Client: The binder covers a largely helical surface on a T6SS amidase immunity protein of the Tai4 family, from Vibrionaceae.

The target is: MEIRRLVGSIGITLCSLSATASPLSTQSDEQLFKNFALASCIATYYKGSDVAKDAITAMQGYREFSELPLESFFEVSYLLEKDDMASYKSKNGSIIELAYCVDFSNSDGVKKLYAKAKSEL

The starting minibinder, 71 residues long, is: DDDELIKDRARFAAALFIEAIKTKDKKRIKRLKKILKSQLKEFEDYRKKKGDDDDDELYDFLSRALKELLN

This is the structural model for those sequences.
């Protein structure tokens, strides 16, 4: 009885993957990875805010729907911690954290980390 | 200096480590051992700044997980 239900559930799940979509499940692994980089940056630079808490929740979602080796997401965090945010200040001394975070998510560093993660599948 | 990001990373590292042990994937366990050590150090530094009595349950969990890896 329970074995039949487990087999049936597995079969239904496989069919449902092609028929059921959520916004995150339709994103490519590359898009999920870039969006994780953006959210991680926001969580870092807006620390303590409601938007940072929301960004952390988003990070969890982007990891959850990814087929990449999940360990690879820690490399994004390490890259961000090593990155010199101060060098991105405007000539007037202003920091535009959101513009920086968008640039970080599209950076060659993040692209290289994605390529490495994909090669390890 | 409330660091929900550090706590999220620590929990995530611990969850992945538990999964790697269950799957007995030597390469993944070795990689996650390095990640867990890094996250434990970062979490210890956070606890020192904060004055040491919040998140003792998470710290104990991470410390036990690392001790199992090293033994």
């Amino acid at each position: 009885m329970e074995i039949r239900r487990l087999v049936g559930s597995i079969g239904i799940t496989l069919c449902s993957l092609s028929a059921t979509a959520s916004p995150l499940s339709t994103q490519s692994d590359e898009q999920l990875f870039k969006n994780f980089a953006l959210a991680s940056c926001i969580a870092t630079y807006y620390k303590g805010s409601d938007v940072a808490k929301d960004a952390i929740t988003a990070m969890q979602g982007y990891r959850e729907f990814s087929e990449l080796p999940l360990e690879s997401f820690f490399e994004v965090s390490y890259l961000l911690e090593k990155d010199d945010m101060a060098s991105y200040k405007s000539k007037n001394g202003s920091i535009i954290e959101l513009a920086y975070c968008v640039d970080f998510s599209n950076s060659d560093g993040v692209k290289k980390l994605y390529a490495k993660a994909k090669s390890e599948l | 200096d409330d660091d929900e990001l550090i706590k999220d990373r620590a929990r995530f590292a611990a969850a992945l480590f538990i999964e790697a042990i269950k799957t007995k994937d030597k390469k993944r366990i070795k990689r996650l051992k390095k990640i867990l050590k890094s996250q434990l150090k970062e979490f210890e530094d956070y606890r020192k700044k904060k004055g040491d009595d919040d998140d003792d349950e998470l710290y104990d969990f991470l410390s036990r997980a690392l001790k199992e890896l090293l033994n």

How do they meet?

Consultant: Binder helix 1 lies along a mostly nonpolar stretch that includes target I56, M59, L70 and F74, while helix 2 faces target E71, F74 and E81. All structures and outcomes here are computational predictions, not assay results.

Client: Would you say the variant with binder replacements D3→G and R28→E binds about as well as the starting design?

Consultant: No, it is predicted to bind far worse. D3, in a loop, pairs with target K47, and R28, on helix 2, with target E71. Both salt bridges become impossible, and E28 may repel E71, but the variant's placement is uncertain and neither replacement is isolated.

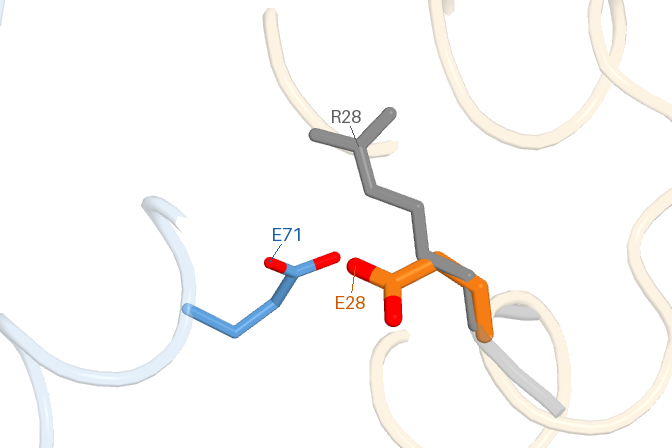
R28→E near target E71, with the variant laid onto the earlier pose, the old side chain gray, the new one orange and target residues blue. These views use one predicted model apiece and draw its polar contacts as dashes; the text follows the consensus of the predictions, so the two can differ.

Client: Does R31→V help, hurt or make no difference?

Consultant: It hurts predicted binding badly. From helix 2, R31 rests against target E71 and forms a salt bridge with target E120. The new pose is unreliable, but valine presumably lacks the reach and charge this acidic patch suits.

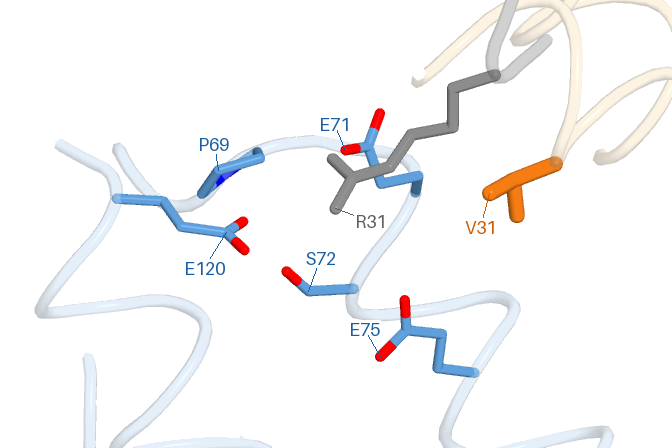
R31→V with target E71, E75 and E120.

Client: Where does F12→Y land relative to the best design so far?

Consultant: Below it, in the predictions. F12, on helix 1, nestles against target R63, L70 and F74. The added hydroxyl may be hard to accommodate there, though no dependable pose confirms this.

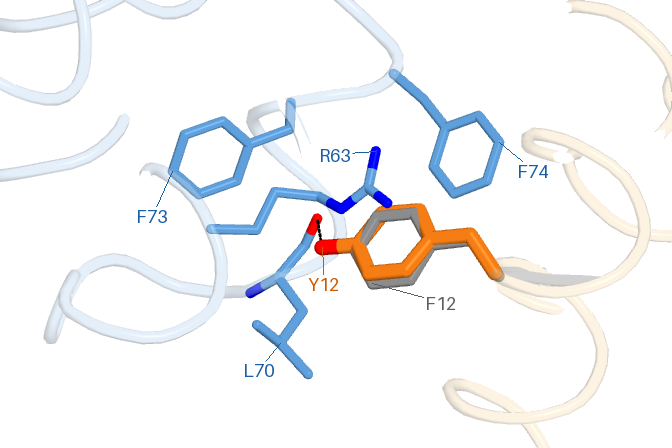
F12→Y with target R63, L70, F73 and F74.

Client: Does L16→N improve recognition of the target?

Consultant: No, predicted recognition worsens. L16, on helix 1, leans on target L70 and E71. Asparagine is polar and less comfortable in helices, so it probably packs poorly, although the model cannot place this variant with confidence.

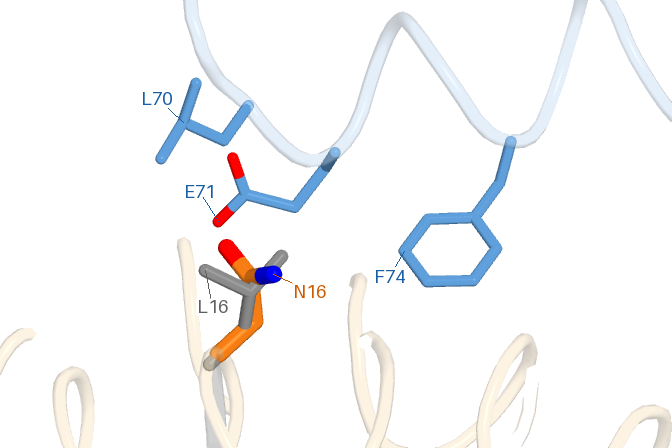
L16→N near target L70, E71 and F74, with the variant laid onto the earlier pose.

Client: True or false: A15→D with S38→R would boost affinity.

Consultant: True, predicted affinity rises greatly, making this the best design so far. On helix 2, S38 only grazes target Y78, whereas R38 lies against it and forms a salt bridge with target E81. Position 15, on helix 1, has no stable contact either way, and R31 slips off target E71. R38 is the likelier contributor, but the two arrive together.

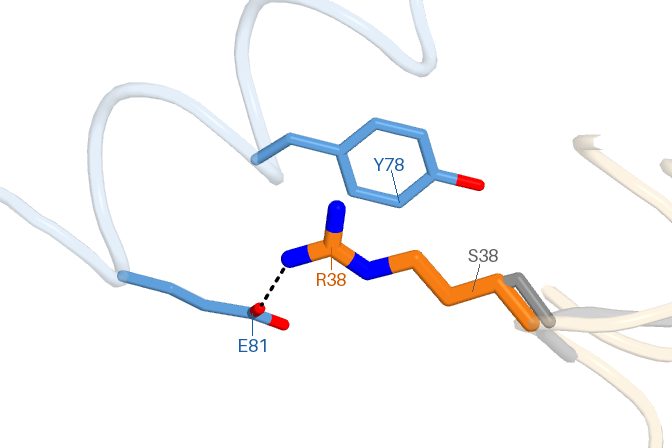
S38→R with target Y78 and E81.

Client: What's the likely effect of L5→Q with R9→Y?

Consultant: Likely a loss in binding. On helix 1, L5 fits against target A43, T44, I56 and M59. Q5 keeps I56 but trades the other packing for hydrogen bonds to target S40 and T44. Y9 gives up arginine's salt bridge with target E81, spreading over target F36, M59 and F74 and hydrogen-bonding to S77. These new contacts apparently do not repay the losses.

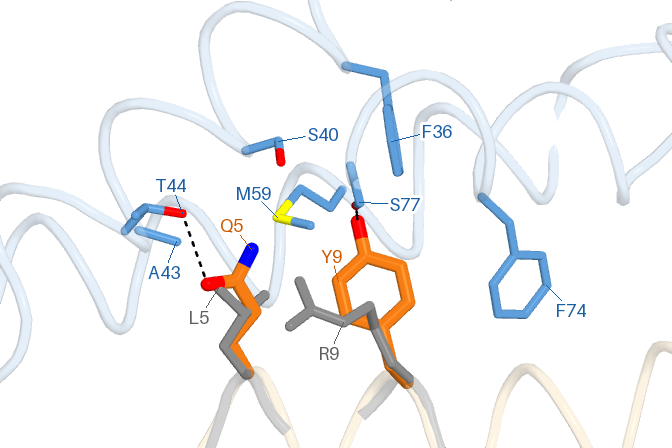
L5→Q and R9→Y with target F36, S40, T44, M59, F74 and S77.

Client: Is it fair to claim that R28→D with R38→L leaves binding about equal?

Consultant: No, computed binding is far worse. D28 loses hold of target E71, and L38 still touches target Y78 but cannot pair with E81. Binder L16 and L32 also lose packing. Removing two positive charges from an acidic surface plausibly explains the drop, though their shares are unknown.

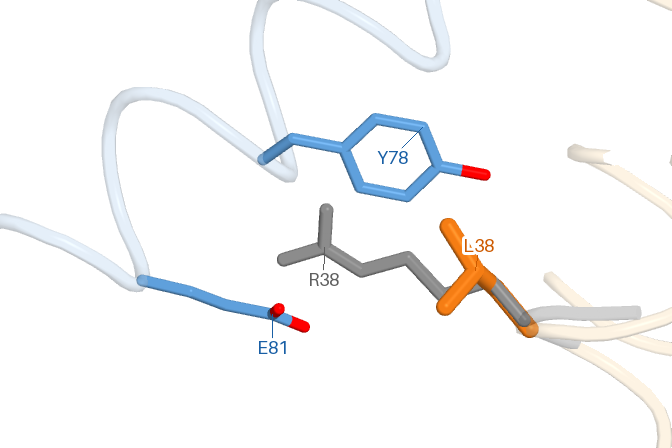
R38→L with target Y78 and E81.

Client: How would you rate L5→A with L16→F?

Consultant: It hurts greatly, by prediction. Alanine could leave a gap beside target I56 and M59, while phenylalanine could crowd target L70 and E71. Without a trustworthy pose, either or both may be responsible.

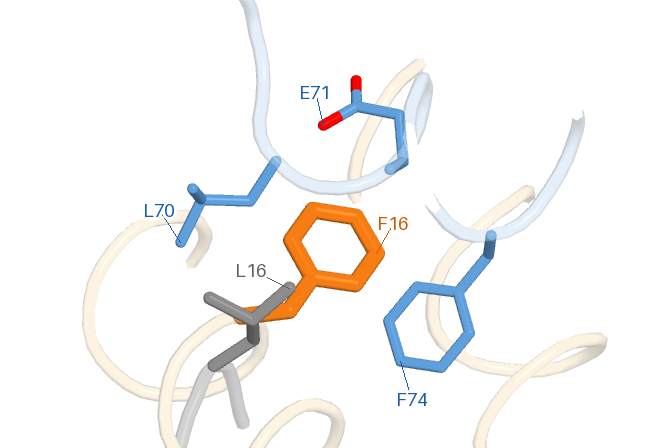
L16→F with target L70, E71 and F74.

Client: Where does the variant with D8→F and L32→I land?

Consultant: Above the best design so far in the predictions, so it takes over. On helix 1, D8 touches target I56, hydrogen-bonds to Q60 and pairs with R63. F8 instead packs against I56, M59 and Q60, while binder D15 picks up the salt bridge with R63. On helix 2, I32 touches target E71 as leucine does. Better nonpolar burial at position 8 is a reasonable inference, but it is not isolated.

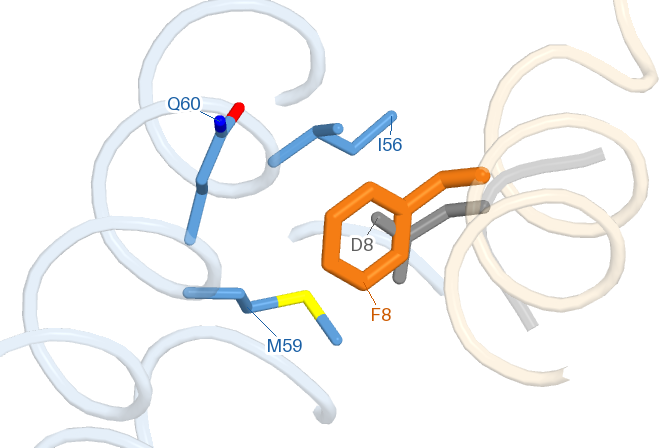
D8→F with target I56, M59 and Q60, with the old binder laid onto the new pose.

Client: Does L5→Q alone improve recognition?

Consultant: No, modelled recognition worsens. Glutamine only brushes target A43, T44 and I56 and loses M59. This suggests the pocket prefers a nonpolar side chain, and that Q5 contributed to the earlier loss alongside R9→Y.

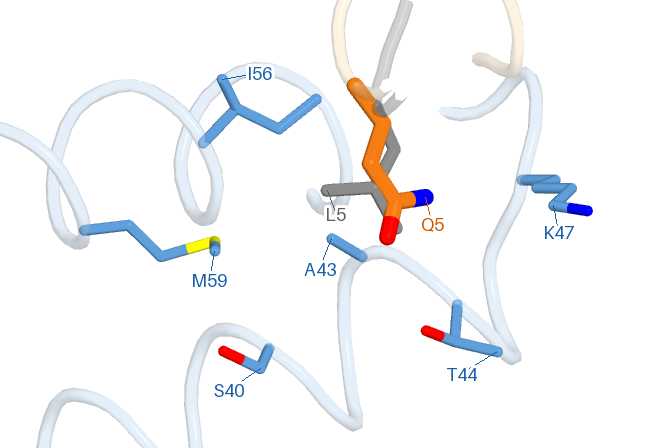
L5→Q with target A43, T44, I56 and M59.

Client: Is it true that E42→Q would raise affinity?

Consultant: No, predicted affinity stays about level, so E42 remains. On helix 2, it sits near the like-charged target E81, and glutamine turns that into a hydrogen bond. Perhaps water already screens the repulsion.

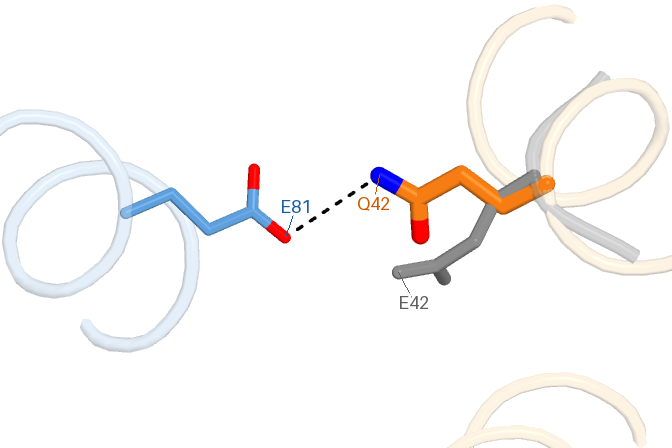
E42→Q with target E81.

Client: What should I expect from R9→W with E68→W?

Consultant: Likely no real change in binding, and neither is kept. R9 now only skims the target, whereas W9 covers target F36, M59, F73, F74 and S77. Position 68, on helix 3, has no lasting contact either way. Small packing losses at binder L5 and E19 might offset the gain, but the contacts do not settle it.

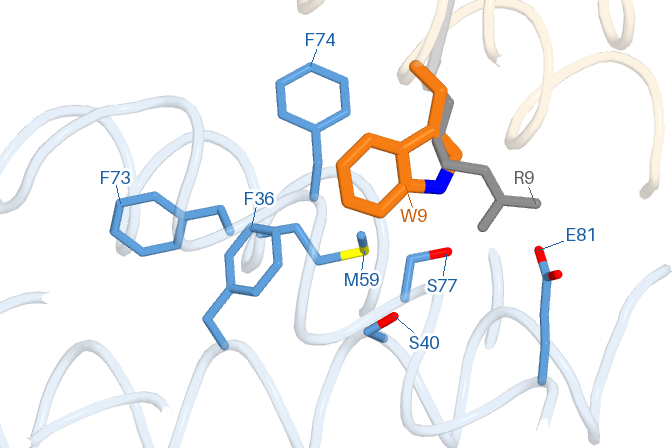
R9→W with target F36, M59, F73, F74 and S77.

Client: Suppose I claim that D2→Y with I21→Y binds about as well as the best design so far.

Consultant: The predictions disagree: it binds far worse. In the opening loop, Y2 rests on target K47, which D2 hardly reaches. Position 21, on helix 1, stays clear of the target. These contacts do not explain the drop.

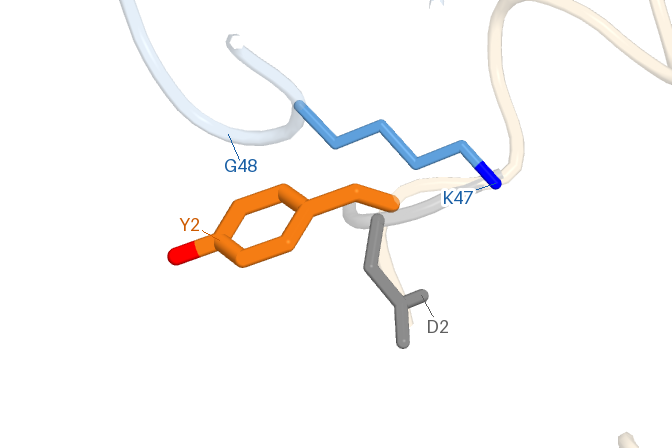
D2→Y with target K47 and G48.

Client: Is F12→M helpful, harmful or neutral?

Consultant: It helps predicted binding and becomes the best design so far. Methionine keeps phenylalanine's contacts with target R63, L70, F73 and F74 and adds F36, which binder F8 now reaches too. Given the tyrosine result, a flexible nonpolar chain may fit here better than a rigid ring.

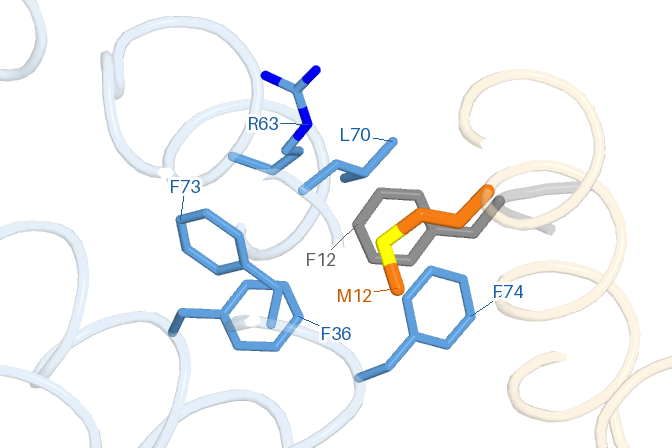
F12→M with target F36, R63, L70, F73 and F74.

Client: And where does I32→A land?

Consultant: Below the best design so far, as modelled. Alanine no longer reaches target E71, and binder R28 loses its packing there too. A larger side chain at 32 seems to support both contacts.

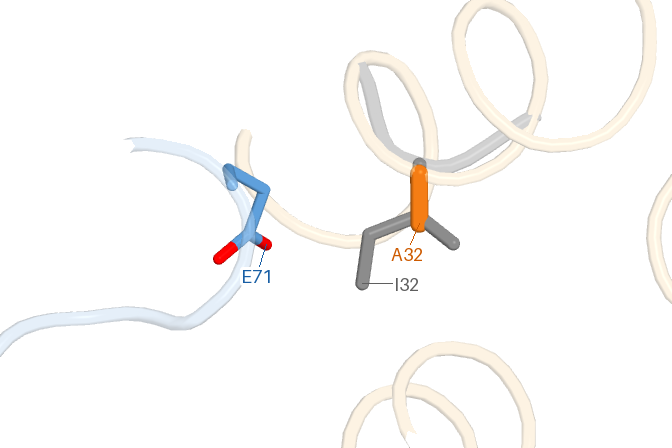
I32→A with target E71.

Client: Do F8→I and R31→K together improve recognition?

Consultant: No, computed recognition worsens. I8 keeps target I56 and Q60 but loses F36 and M59, and binder D3, L5 and M12 each shed a contact. K31 preserves the salt bridges R31 now makes with target E75 and E120, so suspicion falls on I8.

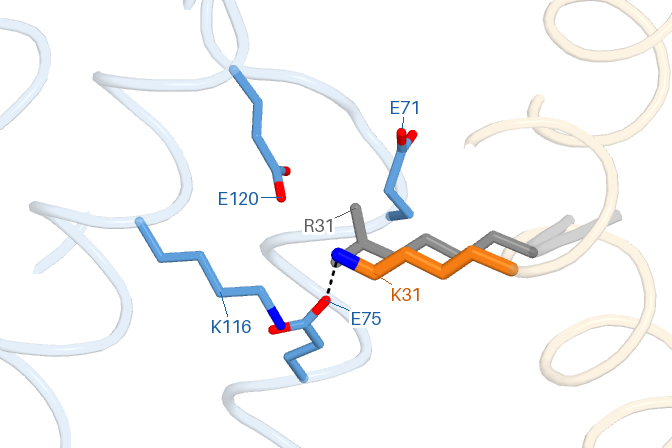
R31→K with target E71, E75, K116 and E120.

Client: True or false: R31→K alone would boost affinity.

Consultant: False; predicted affinity holds about level, and R31 stays. Lysine likewise rests on target E71, pairs with E75 and E120, and sits near the like-charged K116. Either long, positive side chain appears to serve, which points to F8→I as the cause of the preceding loss.

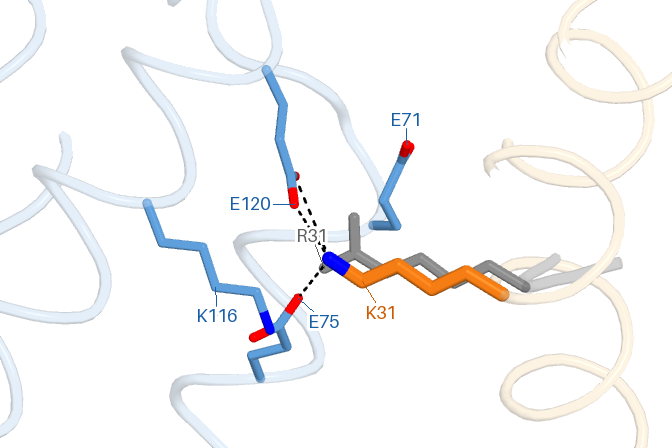
R31→K alone with target E71, E75, K116 and E120.

Client: Which design comes out best overall?

Consultant: The one carrying D8→F, F12→M, A15→D, L32→I and S38→R. It is predicted to bind far better than the start, with a confidently modelled interface.

Its sequence is: DDDELIKFRARMAADLFIEAIKTKDKKRIKRIKKILKRQLKEFEDYRKKKGDDDDDELYDFLSRALKELLN

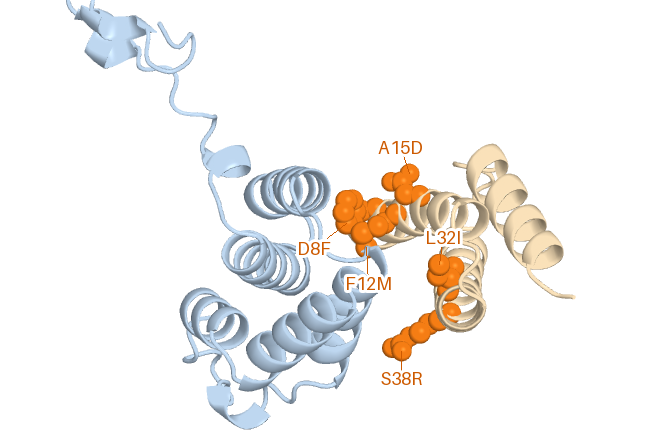
The whole final complex, with the target pale blue, the binder pale orange and side chains that differ from the start as orange spheres.

Client: So what does this target want from a binder?

Consultant: The predictions favor nonpolar packing from helix 1: leucine at 5 against target A43, T44, I56 and M59, phenylalanine at 8 reaching F36 and M59, methionine at 12 among F36, L70, F73 and F74, and leucine at 16 by L70 and E71.

From helix 2, they favor long, positive side chains facing the target's glutamates. Arginine or lysine suits 31, by E75 and E120. Arginine also appears to suit 28, by E71, and 38, by Y78 and E81, though those positions only change alongside others. Position 32 needs enough bulk to reach target E71, as isoleucine or leucine has.

They disfavor polar replacements at 5 and 16, tyrosine at 12, valine at 31, alanine at 32, and probably isoleucine at 8 or an acid at 28. Extra contacts, such as those from tryptophan at 9 or glutamine at 42, do not guarantee a predicted gain.